Side-chain replacements in a nanobody against ATP synthase subunit delta

A largely helical protein surface poses a particular chemical problem. Its backbone hydrogen bonds are mostly satisfied internally, so a binder must work chiefly with side chains, covering the nonpolar ones without stranding their polar neighbours. The surface studied here belonged to ATP synthase subunit delta from Legionellales, and the binder was a 123-residue nanobody. All structures and outcomes were model predictions, and experiments might show different effects.

Target sequence: MSQYLTMARPYAKALMGQAEQAQTTREWLLVLSTLKQAVQVQAMRSILDSPHYQDHQRESILLDVVAALPDLSDSFLKTVKDFVKVLSCNQRLAILPEIFQLYQSQLEKREGVVTAQVRSARALVDKEVASVKQYLNSTLSAQAQLELSVDASLIGGIVIQVGSWVLDGSVSNRLARLSESLRG

Starting nanobody: QVQLQESGGGLVQPGGSLRLSCAASGDTGLIILFGWYRQAPGHQRELVAVKLNLLILHYTESVKGRFTISRDNARKMVYLQMNSLKPEDTAVYYCNAYVISVRGYIVEAHEYWGQGTQVTVSS

A model of the two together, with the target as the first chain:
């Protein structure tokens, strides 16, 4: 377990509790995802890693990014501001990716949602999308959210990935791997 | 997919001005920042300026006071006003954007680059 994951755990737990009570769990996921991406941008990383910047400068930069997100209330944004300020004052902005990772994992467990990356040789029609979603919901005991894409190089098949779990629908492995992969 | 298209480059005398434009098109999502980079022949690409939604994050020291970055969020445009141009500013200038895409619980950031526009400052 990384040192950053250990430091991030109390923040992620506290945020999940606050977000559930305020009914803002999805808004917080969006904000944390955005902040995690922002701190990984090379131009921003140079500022966040530099001792020459003051806490309020780092806070303003991250809050500028969050303010660009649509459909967030002013009261929720104030809560985000307070959170960013706490992290900045404790010199914990660098662990935002780990906070997001732990928060996302907790939210997925509580809501029973998993994301499946679905690549198919041709665009799936609505009935086929529903069948894939129903199959995954049953097999994974979770609500599957599908990210669909077309990869014309796939011969007659479909590839579904959920984390490390992969269903390979390529012609050479379609039926055998499907059954075995789904029993995981 | 996002496409970035630069315009406004050209030949100018020392002390002159140019205004570069960059238009973002396609599935732009949320553009959290635009950047301008430049690359002279035989040199590495260098960061010139970065604009967030409201804040200017950075100007490289050699252009401070001479260049101004701005953006028009409604039109998905970023601009670089270049004043008091010097021969040292001669380079290909590239537009850069970081775009956030949101699908359910997933937020992905993608970096895009334009094809570049030539700026030449000659006496």
């Amino acid at each position: 377990m990384s040192q950053y994951l250990t430091m991030a755990r109390p923040y992620a737990k506290a945020l999940m509790g606050q977000a559930e009570q305020a009914q803002t769990t999805r808004e917080w996921l969006l904000v944390l995802s955005t902040l995690k991406q922002a701190v990984q941008v090379q131009a921003m990383r140079s500022i966040l890693d530099s001792p020459h910047y003051q806490d309020h400068q780092r806070e303003s930069i991250l809050l500028d990014v969050v303010a660009a997100l649509p459909d967030l209330s002013d009261s929720f944004l104030k809560t985000v501001k307070d959170f960013v300020k706490v992290l900045s004052c404790n010199q914990r902005l660098a662990i935002l990716p780990e906070i997001f990772q732990l928060y996302q994992s907790q939210l997925e467990k509580r809501e029973g949602v998993v994301t499946a990356q679905v690549r198919s040789a041709r665009a799936l029609v609505d009935k086929e999308v529903a069948s894939v979603k129903q199959y995954l919901n049953s097999t994974l005991s979770a609500q599957a959210q599908l990210e669909l894409s077309v990869d014309a190089s796939l011969i007659g098949g479909i590839v579904i990935q959920v984390g490390s779990w992969v269903l390979d629908g390529s012609v050479s492995n379609r039926l055998a791997r499907l059954s075995e992969s789904l029993r995981g | 997919q996002v496409q970035l298209q630069e315009s406004g480059g050209g030949l100018v005398q020392p002390g002159g001005s140019l205004r570069l434009s960059c238009a973002a098109s396609g599935d732009t999502g949320l553009i959290i920042l635009f950047g301008w980079y430049r690359q002279a022949p035989g040199h590495q690409r260098e960061l010139v300026a970065v604009k967030l939604n409201l804040l200017i994050l950075h100007y490289t020291e050699s252009v401070k006071g001479r260049f101004t970055i701005s953006r028009d969020n409604a039109r998905k445009m970023v601009y670089l006003q270049m004043n008091s141009l010097k021969p040292e500013d001669t380079a290909v200038y590239y537009c850069n954007a970081y775009v956030i895409s949101v699908r359910g619980y997933i937020v992905e950031a993608h970096e895009y680059w334009g094809q570049g526009t030539q700026v030449t400052v000659s006496s």

Residues were numbered sequentially along each chain, without an antibody numbering scheme. Initially, the binder's CDR1 loop lay against target V65, A68 and L69, its CDR2 covered a stretch from M44 to A68, and its CDR3 ran along R26 to V41. Each step made one or more replacements in the reference, the best design up to that point.

1. The first step was V107→A in CDR3, where valine had rested on target S33 and made a backbone hydrogen bond to Q37. The binder bearing it was predicted to stick to the target better than the reference, and it became the new reference. Alanine made backbone hydrogen bonds to both S33 and Q37 and packed against S33 and T34, while neighbouring binder I106 gained target L29 and F100. The smaller side chain probably let the loop settle closer to the helix.

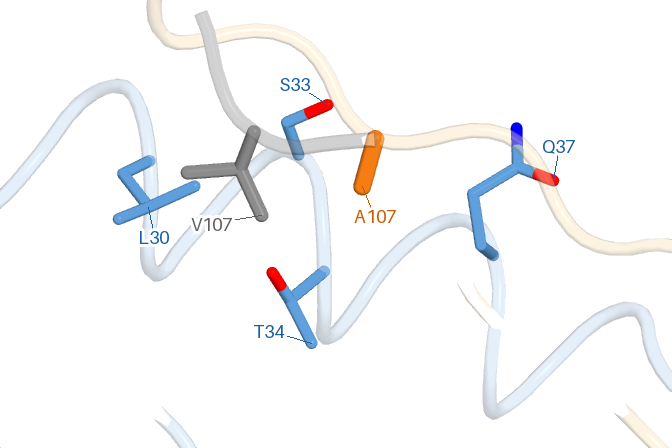
V107→A with target L30, S33, T34 and Q37, showing the old side chain in gray, the new one in orange and target residues in blue. The close-ups each come from a single predicted structure, whose polar contacts are dashed; some don't hold up in repeat predictions, and the text doesn't count them.

2. Y105→F/A107→N altered a tyrosine lying on target R26, L29 and L30, along with the alanine beside S33, T34 and Q37. This variant was expected to bind far less tightly than the reference. Phenylalanine only grazed the target, asparagine kept just the backbone bond to Q37, and binder V102 lost target L30. A larger residue at 107 may have lifted the loop away, although the two effects could not be separated.

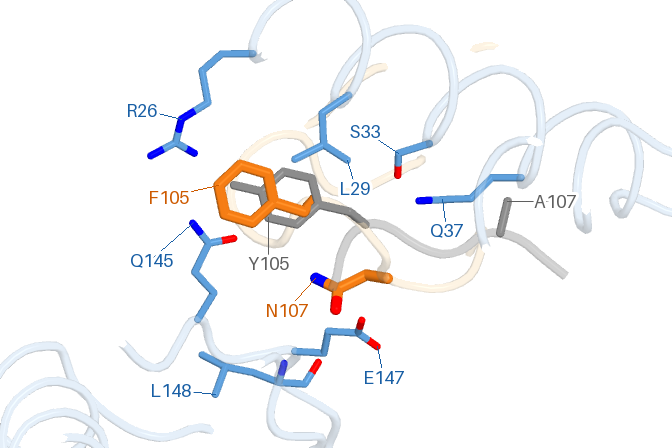
Y105→F/A107→N with target residues including R26, L29, S33 and Q37.

3. I106→N exchanged the CDR3 isoleucine that packed against target L29 and F100. The model marked it as a downgrade to binding. Asparagine hydrogen-bonded to target Q104 but gave up both nonpolar contacts. An amide bond that must compete with water was apparently poor compensation for covering leucine and phenylalanine.

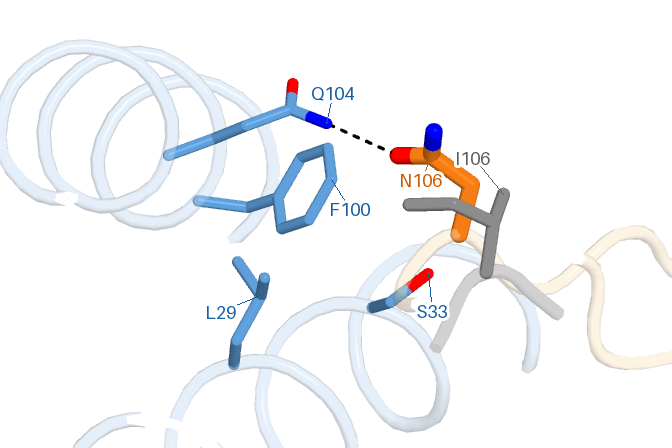
I106→N with target L29, S33, F100 and Q104.

4. I32→F/L52→I/Y105→G involved all three loops. Binder I32 had touched target V65, L52 had touched M44, I61 and D64, and Y105 had covered R26, L29 and L30. The modelled interface bound better, and all three replacements were carried forward. Phenylalanine bridged target A38 and V65, isoleucine retained I61 and D64, and glycine formed a backbone-to-backbone hydrogen bond with target L30. Binder N53 also added a hydrogen bond to D64. Fuller packing by the ring and a closer approach by glycine were both plausible causes, but neither was isolated.

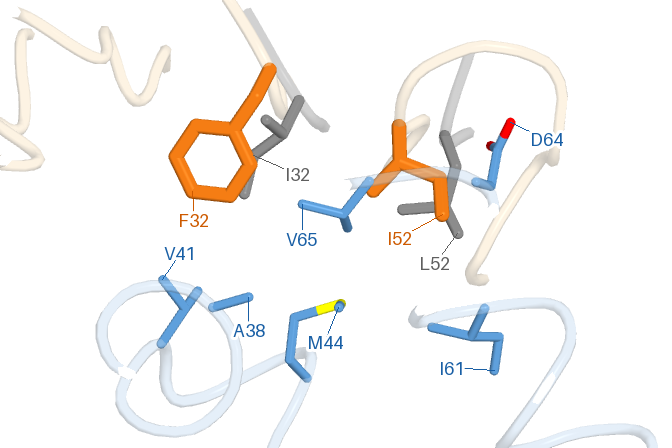
L52→I and I32→F with target A38, V41, M44, I61, D64 and V65.

5. L30→I changed the binder's CDR1 leucine, which lay on target A68 and L69. The resulting binder was predicted to stick about as well as the reference, which was retained. Isoleucine packed on target P70 instead, seemingly trading one nonpolar contact for another of similar worth.

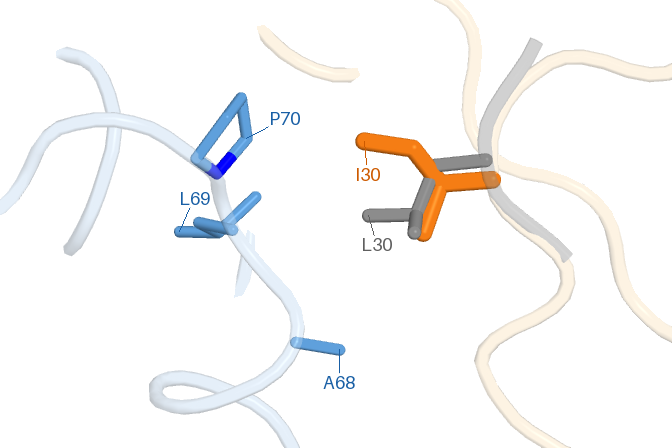
Binder L30→I with target A68, L69 and P70.

6. N53→M/H58→I fell within CDR2. Asparagine had hydrogen-bonded to target D64 and packed on D64 and A68, while histidine had no lasting contact. The variant was expected to bind about as tightly as the reference and was not adopted. Methionine lay on D64 and V65 without the hydrogen bonds, and isoleucine reached target A43 and I47. The added packing may have offset the lost polar contacts.

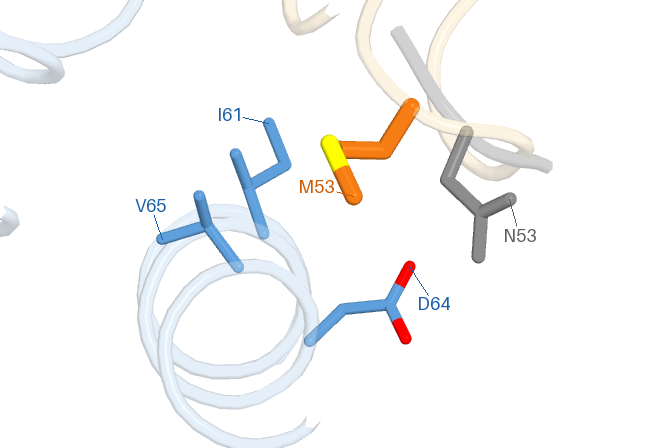
N53→M with target I61, D64 and V65, the old binder superimposed on the new pose.

7. I56→V/H58→I replaced two CDR2 residues that had no persistent target contact. In the prediction, the pair amounted to a downgrade. Valine touched target Q57 and I61, and isoleucine again reached A43 and I47. Binder L30, L33 and I52 lost target L69, M44 and D64, respectively, but the same losses had been tolerated in step 6, so the contacts did not explain the decline.

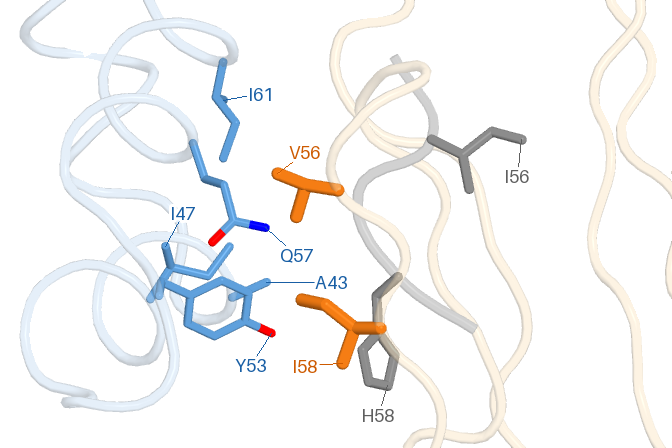
I56→V/H58→I with target A43, I47, Y53, Q57 and I61.

8. N53→M/L55→S/I100→L changed two binder residues hydrogen-bonded to target D64, of which L55 also packed on S60, I61 and D64, and a CDR3 isoleucine that by then had no stable contact. The computed interface bound much as before, and the reference stood. Serine hydrogen-bonded to D64, methionine lay on D64 and V65, and leucine merely brushed the target. Binder F32 and I52 gained target M44, and I56 gained I61, perhaps making up for the packing that L55 had supplied.

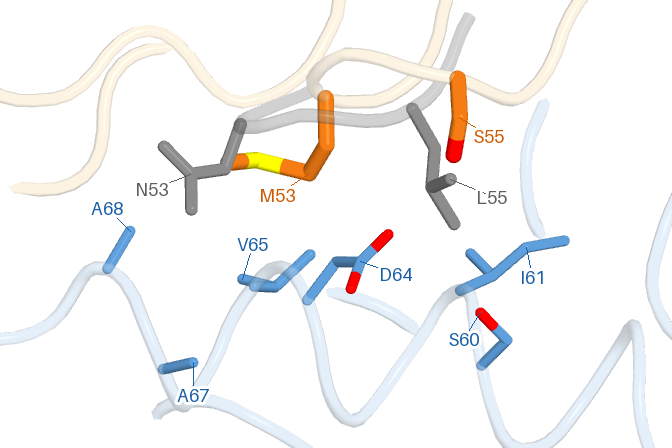
N53→M and L55→S with target S60, I61, D64, V65, A67 and A68.

9. H58→I/I100→L combined replacements at two binder positions lacking regular contact with the target. This binder was predicted to stick better than the reference and took its place. I58 packed on target I47, L100 skimmed T34, Q37 and L69, and binder L33 gained V41, although N53 kept only its backbone bond to D64. Extended nonpolar coverage was a reasonable explanation. Each replacement had appeared earlier without a net gain, however, so the credit belonged to the pair.

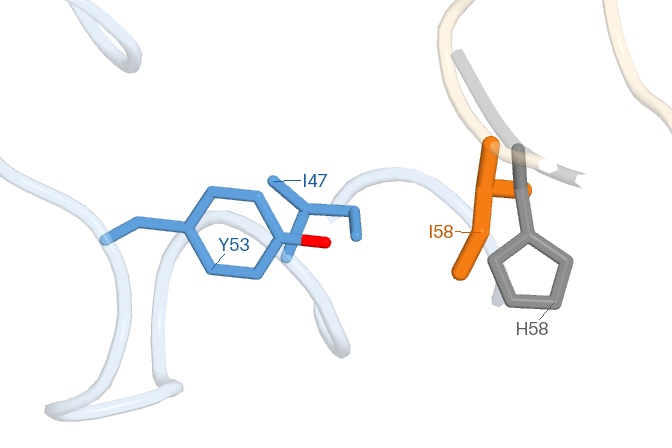
H58→I with target I47 and Y53.

10. N53→M/Y98→Q removed an asparagine that touched target A68 and bonded to D64 through its backbone, and a CDR3 tyrosine resting on V41. The variant was expected to bind less tightly than the reference. Methionine again lacked the bond to D64, glutamine still touched V41, and binder F32 moved from A38 and V65 to V41. Because N53→M had twice appeared in neutral combinations, loss of the aromatic ring was the likelier cause, though not a demonstrated one.

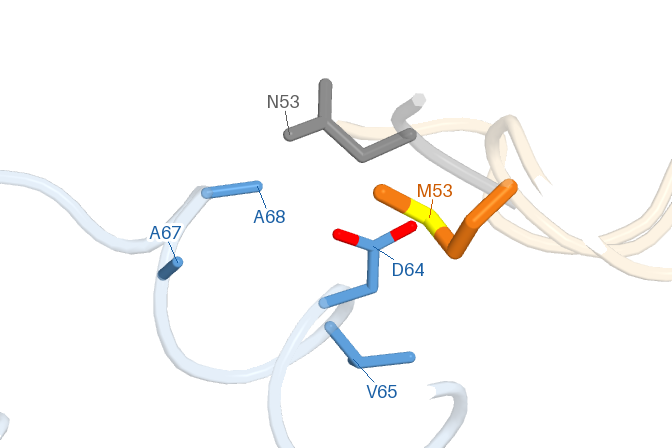
N53→M with target D64, V65, A67 and A68.

11. L55→R placed a positive charge where the binder's leucine had packed on target S60 and D64 and made a backbone bond to D64. It was computed to be a downgrade to binding. Arginine scarcely reached the aspartate and formed no salt bridge, while binder I52 lost D64 and V65. Serine had kept a hydrogen bond here in step 8, suggesting that holding D64 mattered more than offering it an opposite charge.

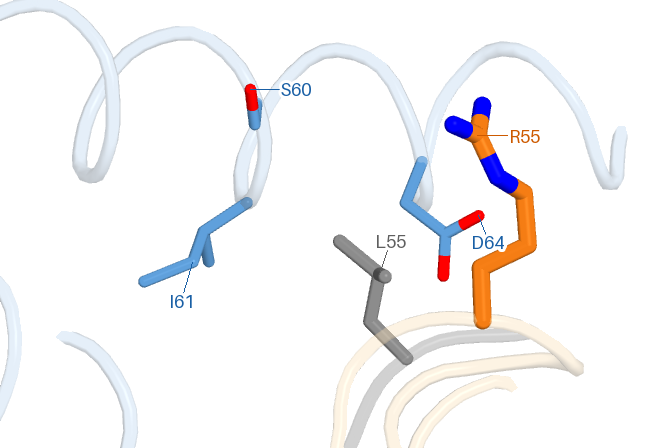
L55→R with target S60, I61 and D64.

12. L30→K/I52→T/L57→F changed three aliphatic binder residues. L30 had covered target A68 and L69, I52 had covered I61, D64 and V65, and L57 had lain among A43, M44, I47 and I61. The modelled interface bound far worse. Neither lysine nor phenylalanine held a contact, although threonine kept I61 and hydrogen-bonded to D64. The ring may have been too bulky for the site that leucine filled, and lysine was ill suited to a nonpolar patch, but their shares of the loss were unknown.

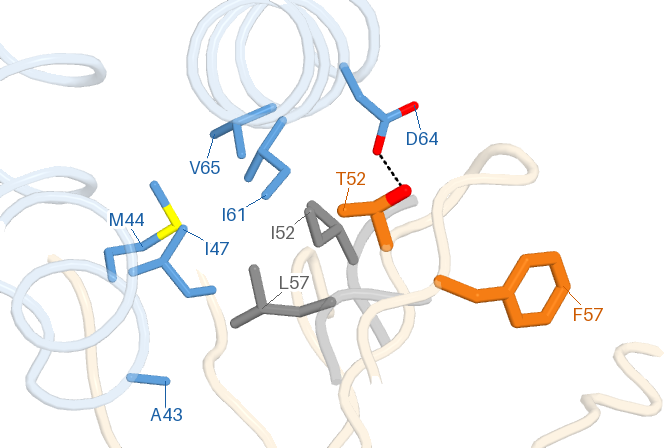
I52→T and L57→F with target A43, M44, I47, I61, D64 and V65.

13. Y98→L/I106→L altered the CDR3 tyrosine on target V41 and the isoleucine on L29, S33 and F100. The binder bearing both was predicted to stick far worse than the reference. Each leucine kept its predecessor's partners, so the local contacts did not account for the drop. Elsewhere, binder L30 lost target L69 and I52 lost D64 and V65, hinting that side-chain shape in CDR3 influenced how the other loops sat.

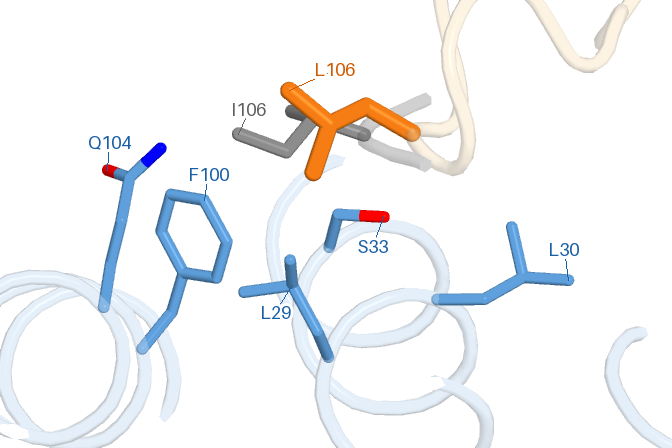
I106→L with target L29, L30, S33, F100 and Q104.

14. G105→Y/A107→R/E108→Q rewrote part of CDR3. Glycine had bonded to the backbone of target L30, alanine had fitted against S33 and T34, and glutamate had only grazed Q37. The variant was expected to bind far less tightly than the reference. The pose shifted, with tyrosine hydrogen-bonding to target D126 and packing on V129, L146 and L148, while arginine and glutamine made only glancing contacts. Since earlier designs had accommodated Y105, crowding by arginine was the more probable cause.

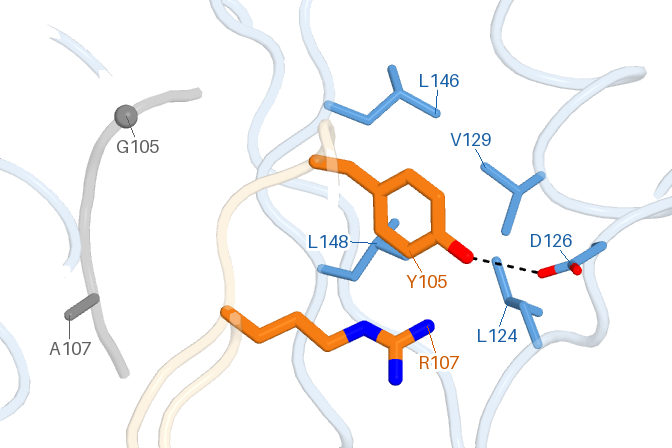
A107→R and G105→Y with target L124, D126, V129, L146 and L148, the old binder superimposed on the new pose.

15. I52→L/A107→H restored the original leucine where isoleucine touched target I61, D64 and V65, and replaced the alanine against S33 and T34. The model rated this a large downgrade to binding. Leucine exchanged V65 for M44. Histidine kept the backbone bond to S33, hydrogen-bonded to T34 and packed on target L30 and L69, but binder V102 and G105 both lost target L30. The ring probably gained its own contacts by displacing its neighbours, although a contribution from I52→L could not be excluded.

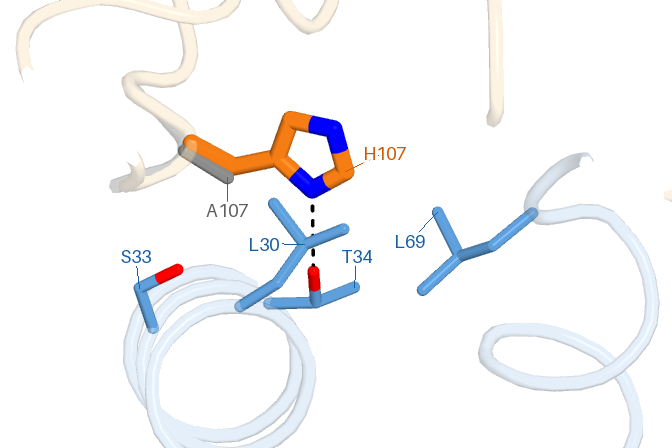
A107→H with target L30, S33, T34 and L69.

The best design overall was that of step 9, carrying I32→F/L52→I/H58→I/I100→L/Y105→G/V107→A. It was predicted to bind far better than the starting nanobody, through a confidently modelled interface.

Final nanobody: QVQLQESGGGLVQPGGSLRLSCAASGDTGLIFLFGWYRQAPGHQRELVAVKINLLILIYTESVKGRFTISRDNARKMVYLQMNSLKPEDTAVYYCNAYVLSVRGGIAEAHEYWGQGTQVTVSS

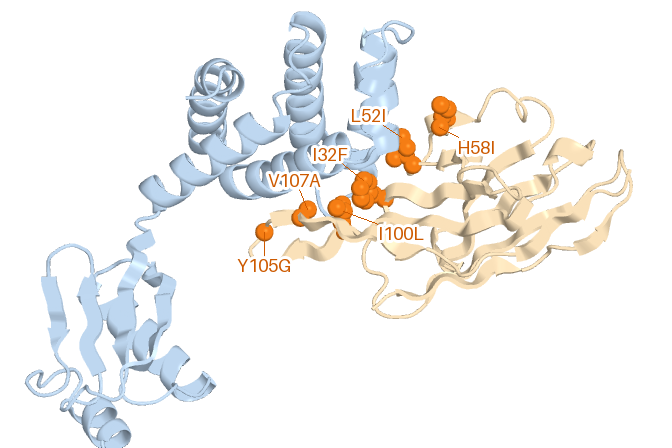
The final complex, with the target in pale blue, the binder in pale orange and side chains that differ from the start as orange spheres.

The predictions favored a binder whose CDR3 lay close along target L29 to Q37, with alanine at 107 against S33 and T34 and isoleucine at 106 on L29 and F100. Both preferences were supported by single replacements. Glycine at 105, bonded to the backbone of target L30, belonged to a favorable combination. The nonpolar surface from target A38 to L69 was best covered by aromatic residues at binder 32 and 98 and aliphatic ones at 30, 33, 52, 57 and 58, although most of this evidence came from grouped changes or retained contacts. Target D64 was held by backbone hydrogen bonds from binder 53 to 55. The predictions argued against asparagine at 106, arginine at 55, and combinations that enlarged residue 107, removed the ring at 98, or disrupted the aliphatic set at 30, 52 and 57.